# Designing a minibinder against a DUF2442 protein

The target is a DUF2442 domain-containing protein from Coriobacteriales: MLQPRLTSVKPLDTLRLLLVYEDGDTREFDVAPYANGPWYGELADAAYFRSVRISDGGTGIEWPHGQDIAPHELHDLSKPVTQS

The starting design is a 93-residue minibinder: SPPTAEEIEEGKEIAKSMSKYDQLRFAIMLLYAYLGGDGKIYGLLMILEEEGEEAVDEVLEKLEELFKKIMERVKDKEVEKIFNEIFELVRNN

This is the structural model for those sequences.
């Protein structure tokens, strides 16, 4: 099963991400539940959080020091945008 | 919740009786649990399971390289020491 590819990831306020997939599917992902512990706690720093990029392969995201979120988690746990 | 240093130490003792392949597989899984899930660490596990025993030396080298970078940020010397002891068990088996 192919994972959908991202065209955009945009950091929002309060550890949230706006995700746009190739087919136009637009979703919001809440990173806050991940931003704890010895590795992922660094994401709680707002400047660092905003450095997020689409990972190689185009289906996941990662931060510069190497934290990532797997493609299936990113898609399955995100919520469709409900605003026009 | 992530395993504690004591739990990781217990894992090291259990690993002593395993094959080199199983020691490495176990070490990757333990590190994955400690970090709270890392895709690069998980990717190494997938490579090891796909390629088998012939991949052990390459995967260990990549795992140690990645581990060093991660622990420079995590800065938990007790956990770092225990994992390095586990990697040495793998290397010497």

The target site includes helical residues W39, Y40 and P71, strand residues E62, G66 and D68, and loop residues N36, G37, P38, H65 and A70. It thus combines aromatic rings, small residues and acidic side chains.

All structures and binding changes here come from computation, not from laboratory measurement. Each variant is made from the best design so far, called the parent, and compared with it. Substitutions always refer to the binder.

## 1. R73N

The starting design has no reliable placement on the target, so R73, in binder helix 4, has no assignable contacts. With asparagine there, the design is predicted to bind worse. It too lacks a reliable placement, leaving the loss unexplained, and the parent stays.

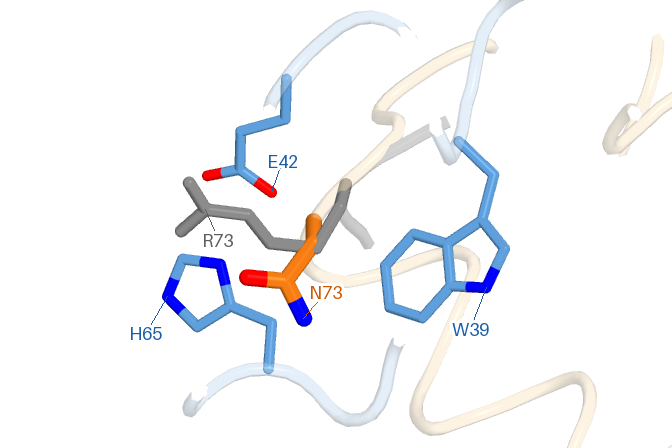
R73N near target W39, E42 and H65, with the old side chain gray, the new one orange and target residues blue. Only one of the repeated predictions is pictured each time, with dashes for its possible hydrogen bonds; only those that persist from model to model count as bonds in the text.

## 2. I70A

Alanine trims I70, another helix 4 residue whose partners are unknown. The variant underperforms in silico and is dropped. Its position remains uncertain, so lost hydrophobic surface is only a possible cause.

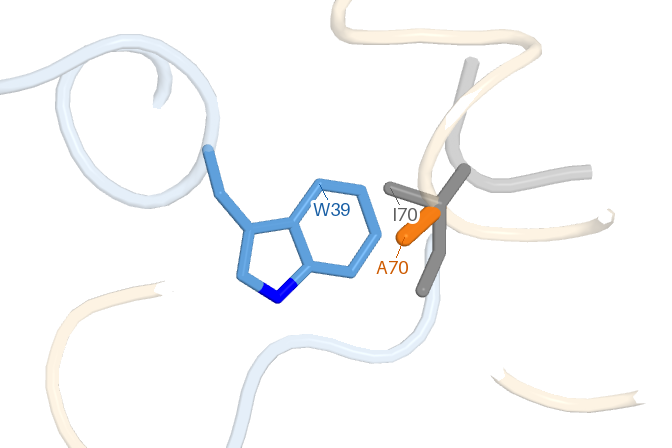
I70A, shown with target W39.

## 3. L35A+K40F

This pair shortens L35 in helix 2 and replaces the charge of K40 in helix 3 with a ring; neither has defined contacts. Predicted binding is worse, and the parent stands. No dependable complex emerges, and the two effects cannot be separated.

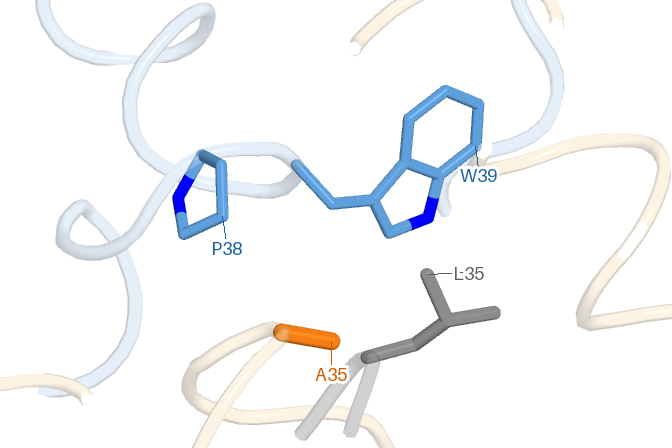
L35A, shown with target P38 and W39.

## 4. G39K+K40V

With the parent still unplaced, these substitutions shift a lysine one position along helix 3 and leave valine behind. The pair underperforms in silico and is discarded. There are no trustworthy contacts to explain why.

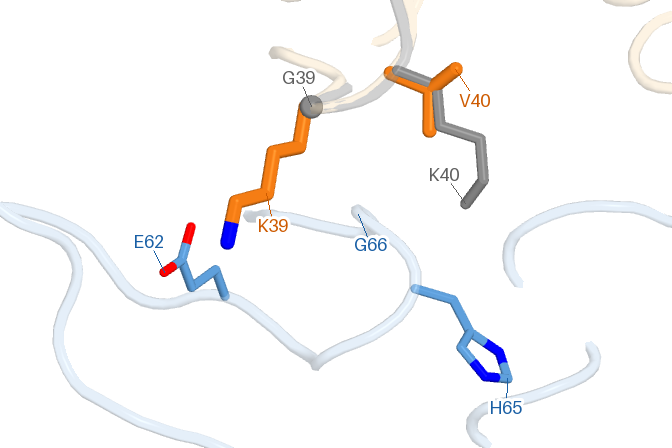
G39K+K40V near target E62, H65 and G66, with the old binder laid onto the new pose.

## 5. P2R+G39N

Arginine replaces loop residue P2, and asparagine replaces G39 in helix 3, neither of which has known partners. This variant is predicted to bind better and becomes the parent.

The binder now settles into a defined position. Its R2 lies against target G37 and P38, while its N39 makes a backbone hydrogen bond to target D68 and rests on target A70. Both may help anchor the complex, but neither can be credited alone.

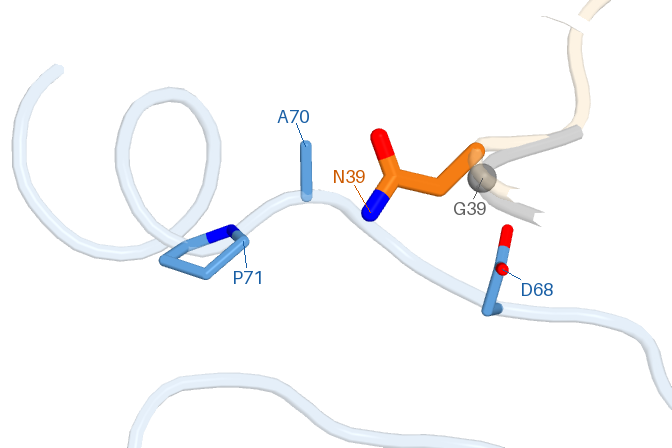
G39N, shown with target D68, A70 and P71.

## 6. G37A

Binder G37, a loop residue that only grazes target W39 and Y40, gains a methyl group. Predicted binding is essentially unchanged, so glycine stays. Alanine brushes target Y40 and D68, probably burying too little surface to matter.

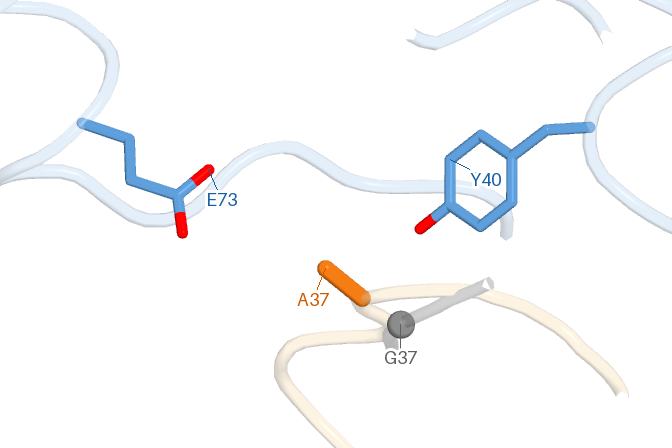
Binder G37A, shown with target Y40 and E73.

## 7. L35F

Binder L35 sits against target W39, and here becomes phenylalanine. The variant is predicted to bind worse and is set aside. The ring still meets that tryptophan, so the contacts alone give no explanation; a larger, flatter side chain may fit less comfortably.

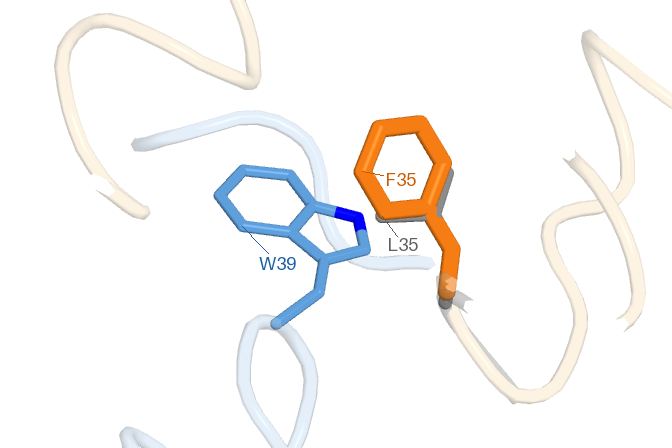
L35F, shown with target W39.

## 8. G37W+V74F

Aromatic residues replace binder G37, at the edge of target W39 and Y40, and helix 4 residue V74, which contacts target P38 and W39. The variant underperforms by a wide margin in silico and is not kept. It can no longer be placed reliably. Crowding is plausible, from either ring or both.

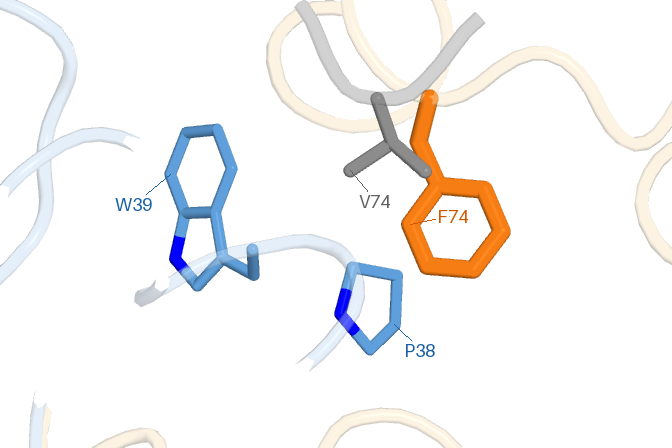
V74F, shown with target P38 and W39.

## 9. R73H

In the parent, binder R73 lies against target W39 and H65, hydrogen-bonds to that histidine and forms a salt bridge with target E42. The histidine variant outperforms it in silico and is carried forward.

Binder H73 keeps the packing against both rings but gives up both polar links. A compact ring may suit this spot better than a long, flexible arginine. Shortness alone seems insufficient, since asparagine underperforms in the starting design.

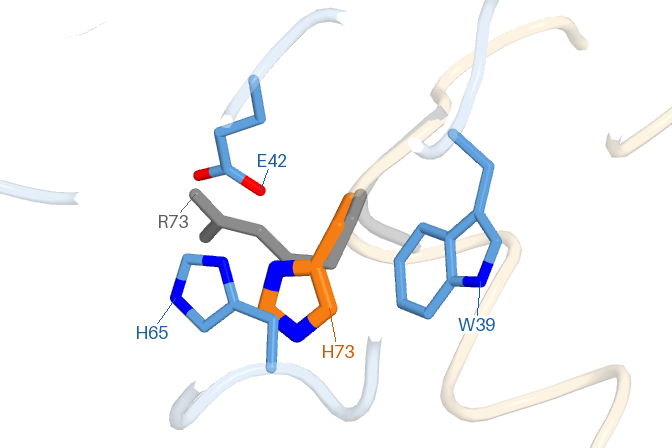
R73H, shown with target W39, E42 and H65.

## 10. D38P

Binder loop residue D38 hydrogen-bonds to target W39 and lies near target D68, which is also negative. With proline in its place, the design is predicted to bind far better and becomes the parent.

Binder P38 rests on target Y40, and binder K40 gains a salt bridge with target E62. Relief of charge repulsion probably outweighs the lost hydrogen bond. Proline may also stiffen the loop in a useful shape.

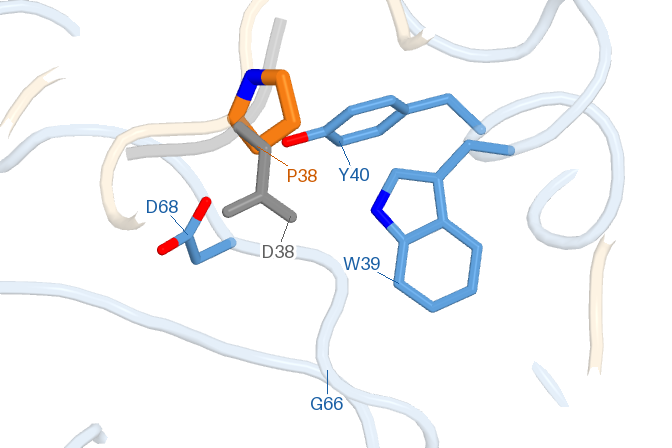
D38P, shown with target W39, Y40, G66 and D68.

## 11. L35I+K40Y

Binder L35 contacts target W39. Binder K40 forms salt bridges with target E62 and D68, a hydrogen bond to the backbone of target G66, and a backbone hydrogen bond to D68. Exchanging them for isoleucine and tyrosine makes predicted binding far worse, and the parent stays.

The complex loses its defined arrangement. Tyrosine cannot replace lysine's charge, but this pair does not reveal which substitution is responsible.

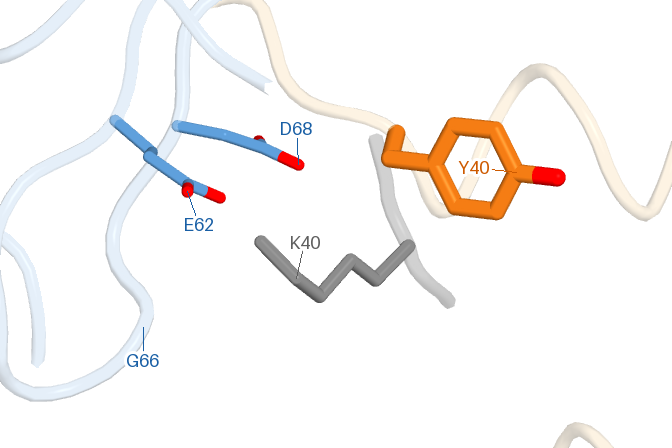
K40Y, shown with target E62, G66 and D68.

## 12. P38D+I70T

Binder P38, against target Y40, reverts to aspartate, while binder I70, against target W39, becomes threonine. The variant greatly underperforms in silico and is dropped.

Aspartate regains its hydrogen bond to target W39 but again sits near target D68, and the bridge from binder K40 to target E62 disappears. Threonine still touches the tryptophan. Undoing variant 10 probably explains much of the loss, although the more polar threonine may contribute.

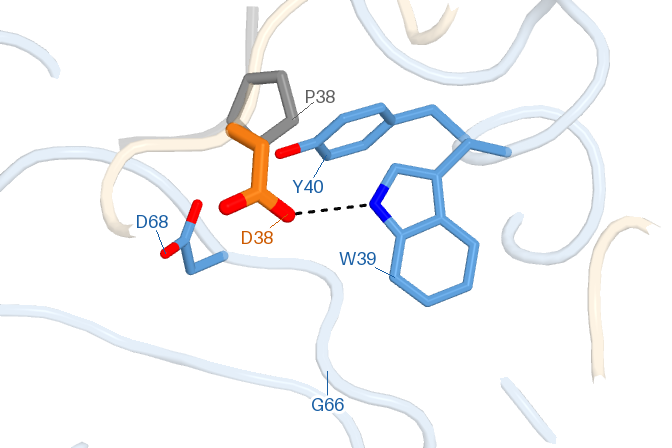
Binder P38D, shown with target W39, Y40, G66 and D68.

## 13. L35I

Binder L35, a partner of target W39, now changes to its isomer alone. This design is predicted to bind far worse, so leucine stays.

No reliable placement remains. Isoleucine branches closer to the backbone, which may disturb helix 2 or its fit against the tryptophan. L35I could therefore account for variant 11 by itself, leaving the effect of K40Y unknown.

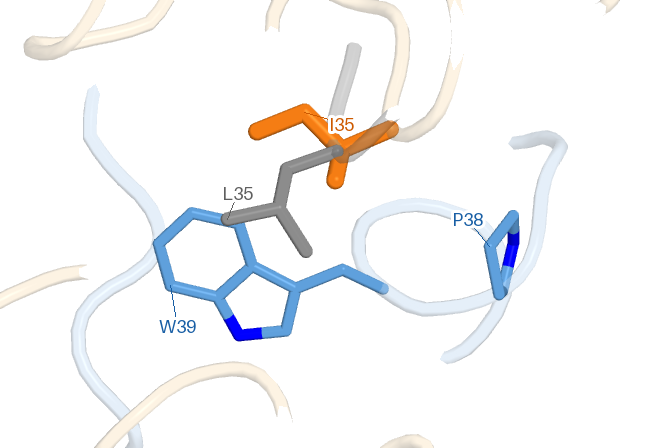
L35I, shown with target P38 and W39.

## 14. N39H+V74L

Histidine replaces binder N39, which has a backbone hydrogen bond to target D68 and touches target A70. Leucine replaces binder V74, against target P38 and W39. Together they underperform in silico and are not retained. All these contacts persist, so they do not explain the loss; extra bulk at either position may strain the fit.

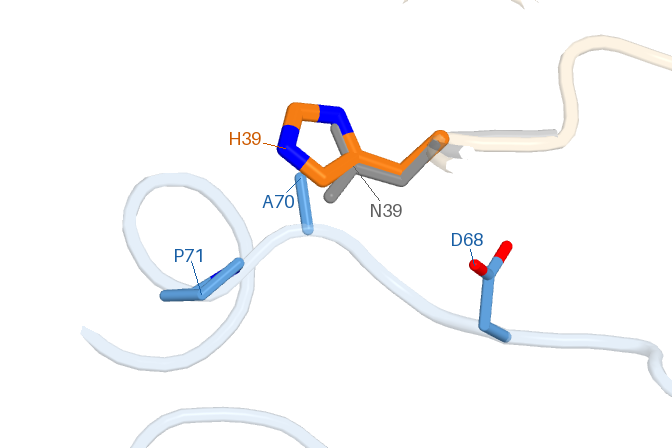
N39H, shown with target D68, A70 and P71.

## 15. I70K+H73Y

Binder I70 and H73 both contact target W39, and H73 also meets target H65. With lysine and tyrosine there, predicted binding is far worse, and the parent stands. The binder's position becomes uncertain. A charge beside the tryptophan, an oversized ring, or both could be the cause.

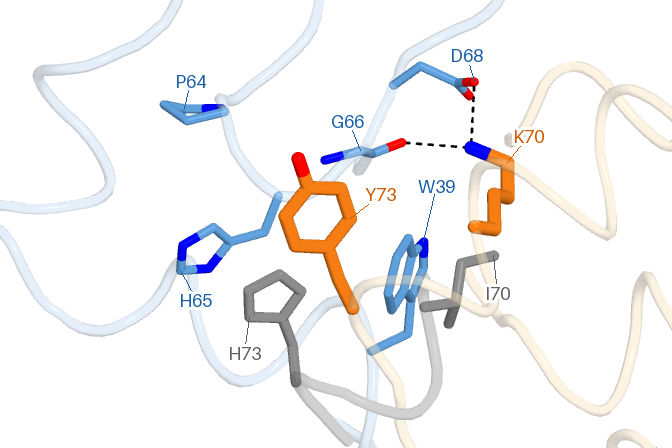
I70K+H73Y, shown with target W39, P64, H65, G66 and D68.

## 16. P38H+V74M

Histidine replaces binder P38, which rests on target Y40, and methionine replaces binder V74, beside target P38 and W39. In silico the variant underperforms badly, and it is discarded. It has no dependable placement. A looser loop or the longer methionine might disrupt packing, but neither is tested alone.

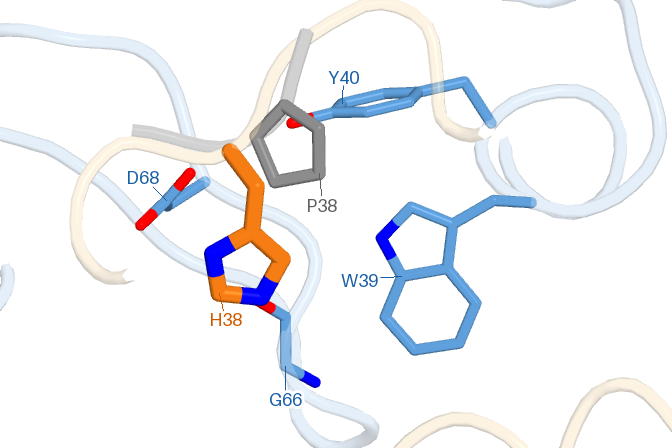
Binder P38H, shown with target W39, Y40, G66 and D68.

## 17. N39R+V74M

Binder N39, touching target D68 and A70, becomes arginine, and binder V74, touching target P38 and W39, again becomes methionine. The pair is predicted to bind far worse and is not kept.

Both new residues retain those partners. However, binder H73 loses contact with target W39 while binder P38 gains it, suggesting a shifted interface. Methionine is a suspect because variant 16 shares it, though arginine may also matter.

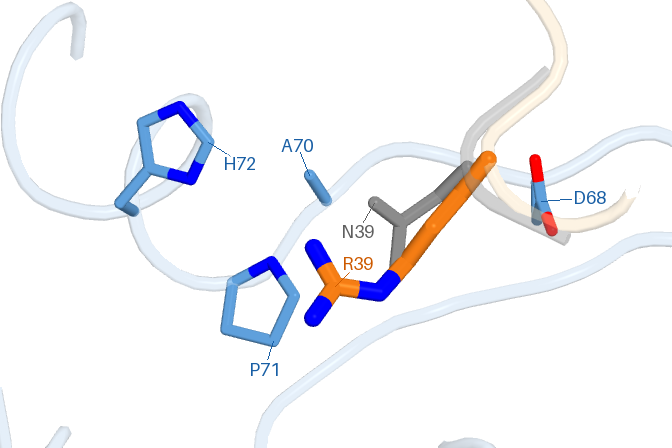
N39R, shown with target D68, A70, P71 and H72.

## 18. L35G

Glycine removes the side chain that binder L35 presents to target W39. The variant underperforms severely in silico, and the parent is unchanged. The complex is no longer well defined, plausibly because glycine both removes hydrophobic packing and destabilizes helix 2.

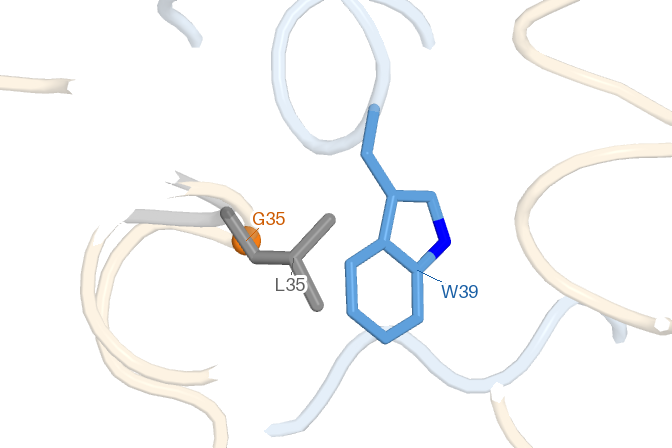
L35G, shown with target W39.

## The resulting design and what the target wants

The best design is variant 10, carrying P2R+D38P+G39N+R73H: SRPTAEEIEEGKEIAKSMSKYDQLRFAIMLLYAYLGGPNKIYGLLMILEEEGEEAVDEVLEKLEELFKKIMEHVKDKEVEKIFNEIFELVRNN

It is predicted to bind far better than the start, with a confidently modelled interface.

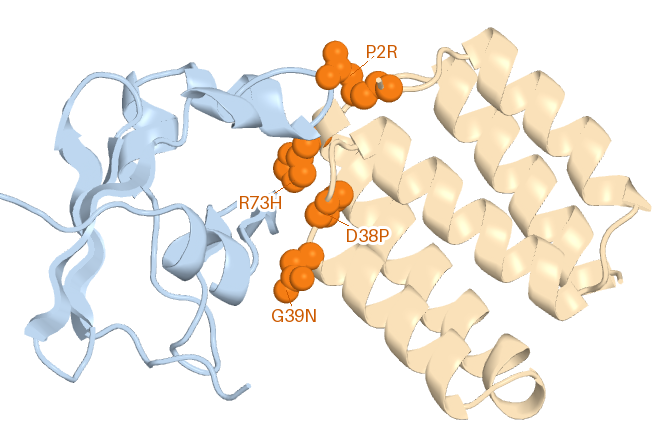
The final complex, with the target pale blue, the binder pale orange and side chains that differ from the start as orange spheres.

The predictions favor a closely fitted, largely nonpolar surface around target W39, formed by binder L35, I70, H73 and V74. Position 35 prefers leucine over phenylalanine, isoleucine or glycine, and position 73 prefers histidine over arginine despite the lost salt bridge. Isoleucine at 70 and valine at 74 appear worth keeping, although most of that evidence comes from paired substitutions. Binder Y34, V74 and R2 cover target P38, and R2 also touches target G37 and hydrogen-bonds to target N36.

Near the target's acidic E62 and D68, the predictions favor proline at binder position 38, resting on target Y40. Beside it, the best design has asparagine at 39, with a backbone hydrogen bond to target D68, and lysine at 40, bridging both acids.

The clearest things to avoid are aspartate at binder position 38 and a change of shape at 35. More tentatively, the predictions disfavor bulkier residues at 39 and 74, a large ring at 37, polar residues at 70 and loss of the positive charge at 40.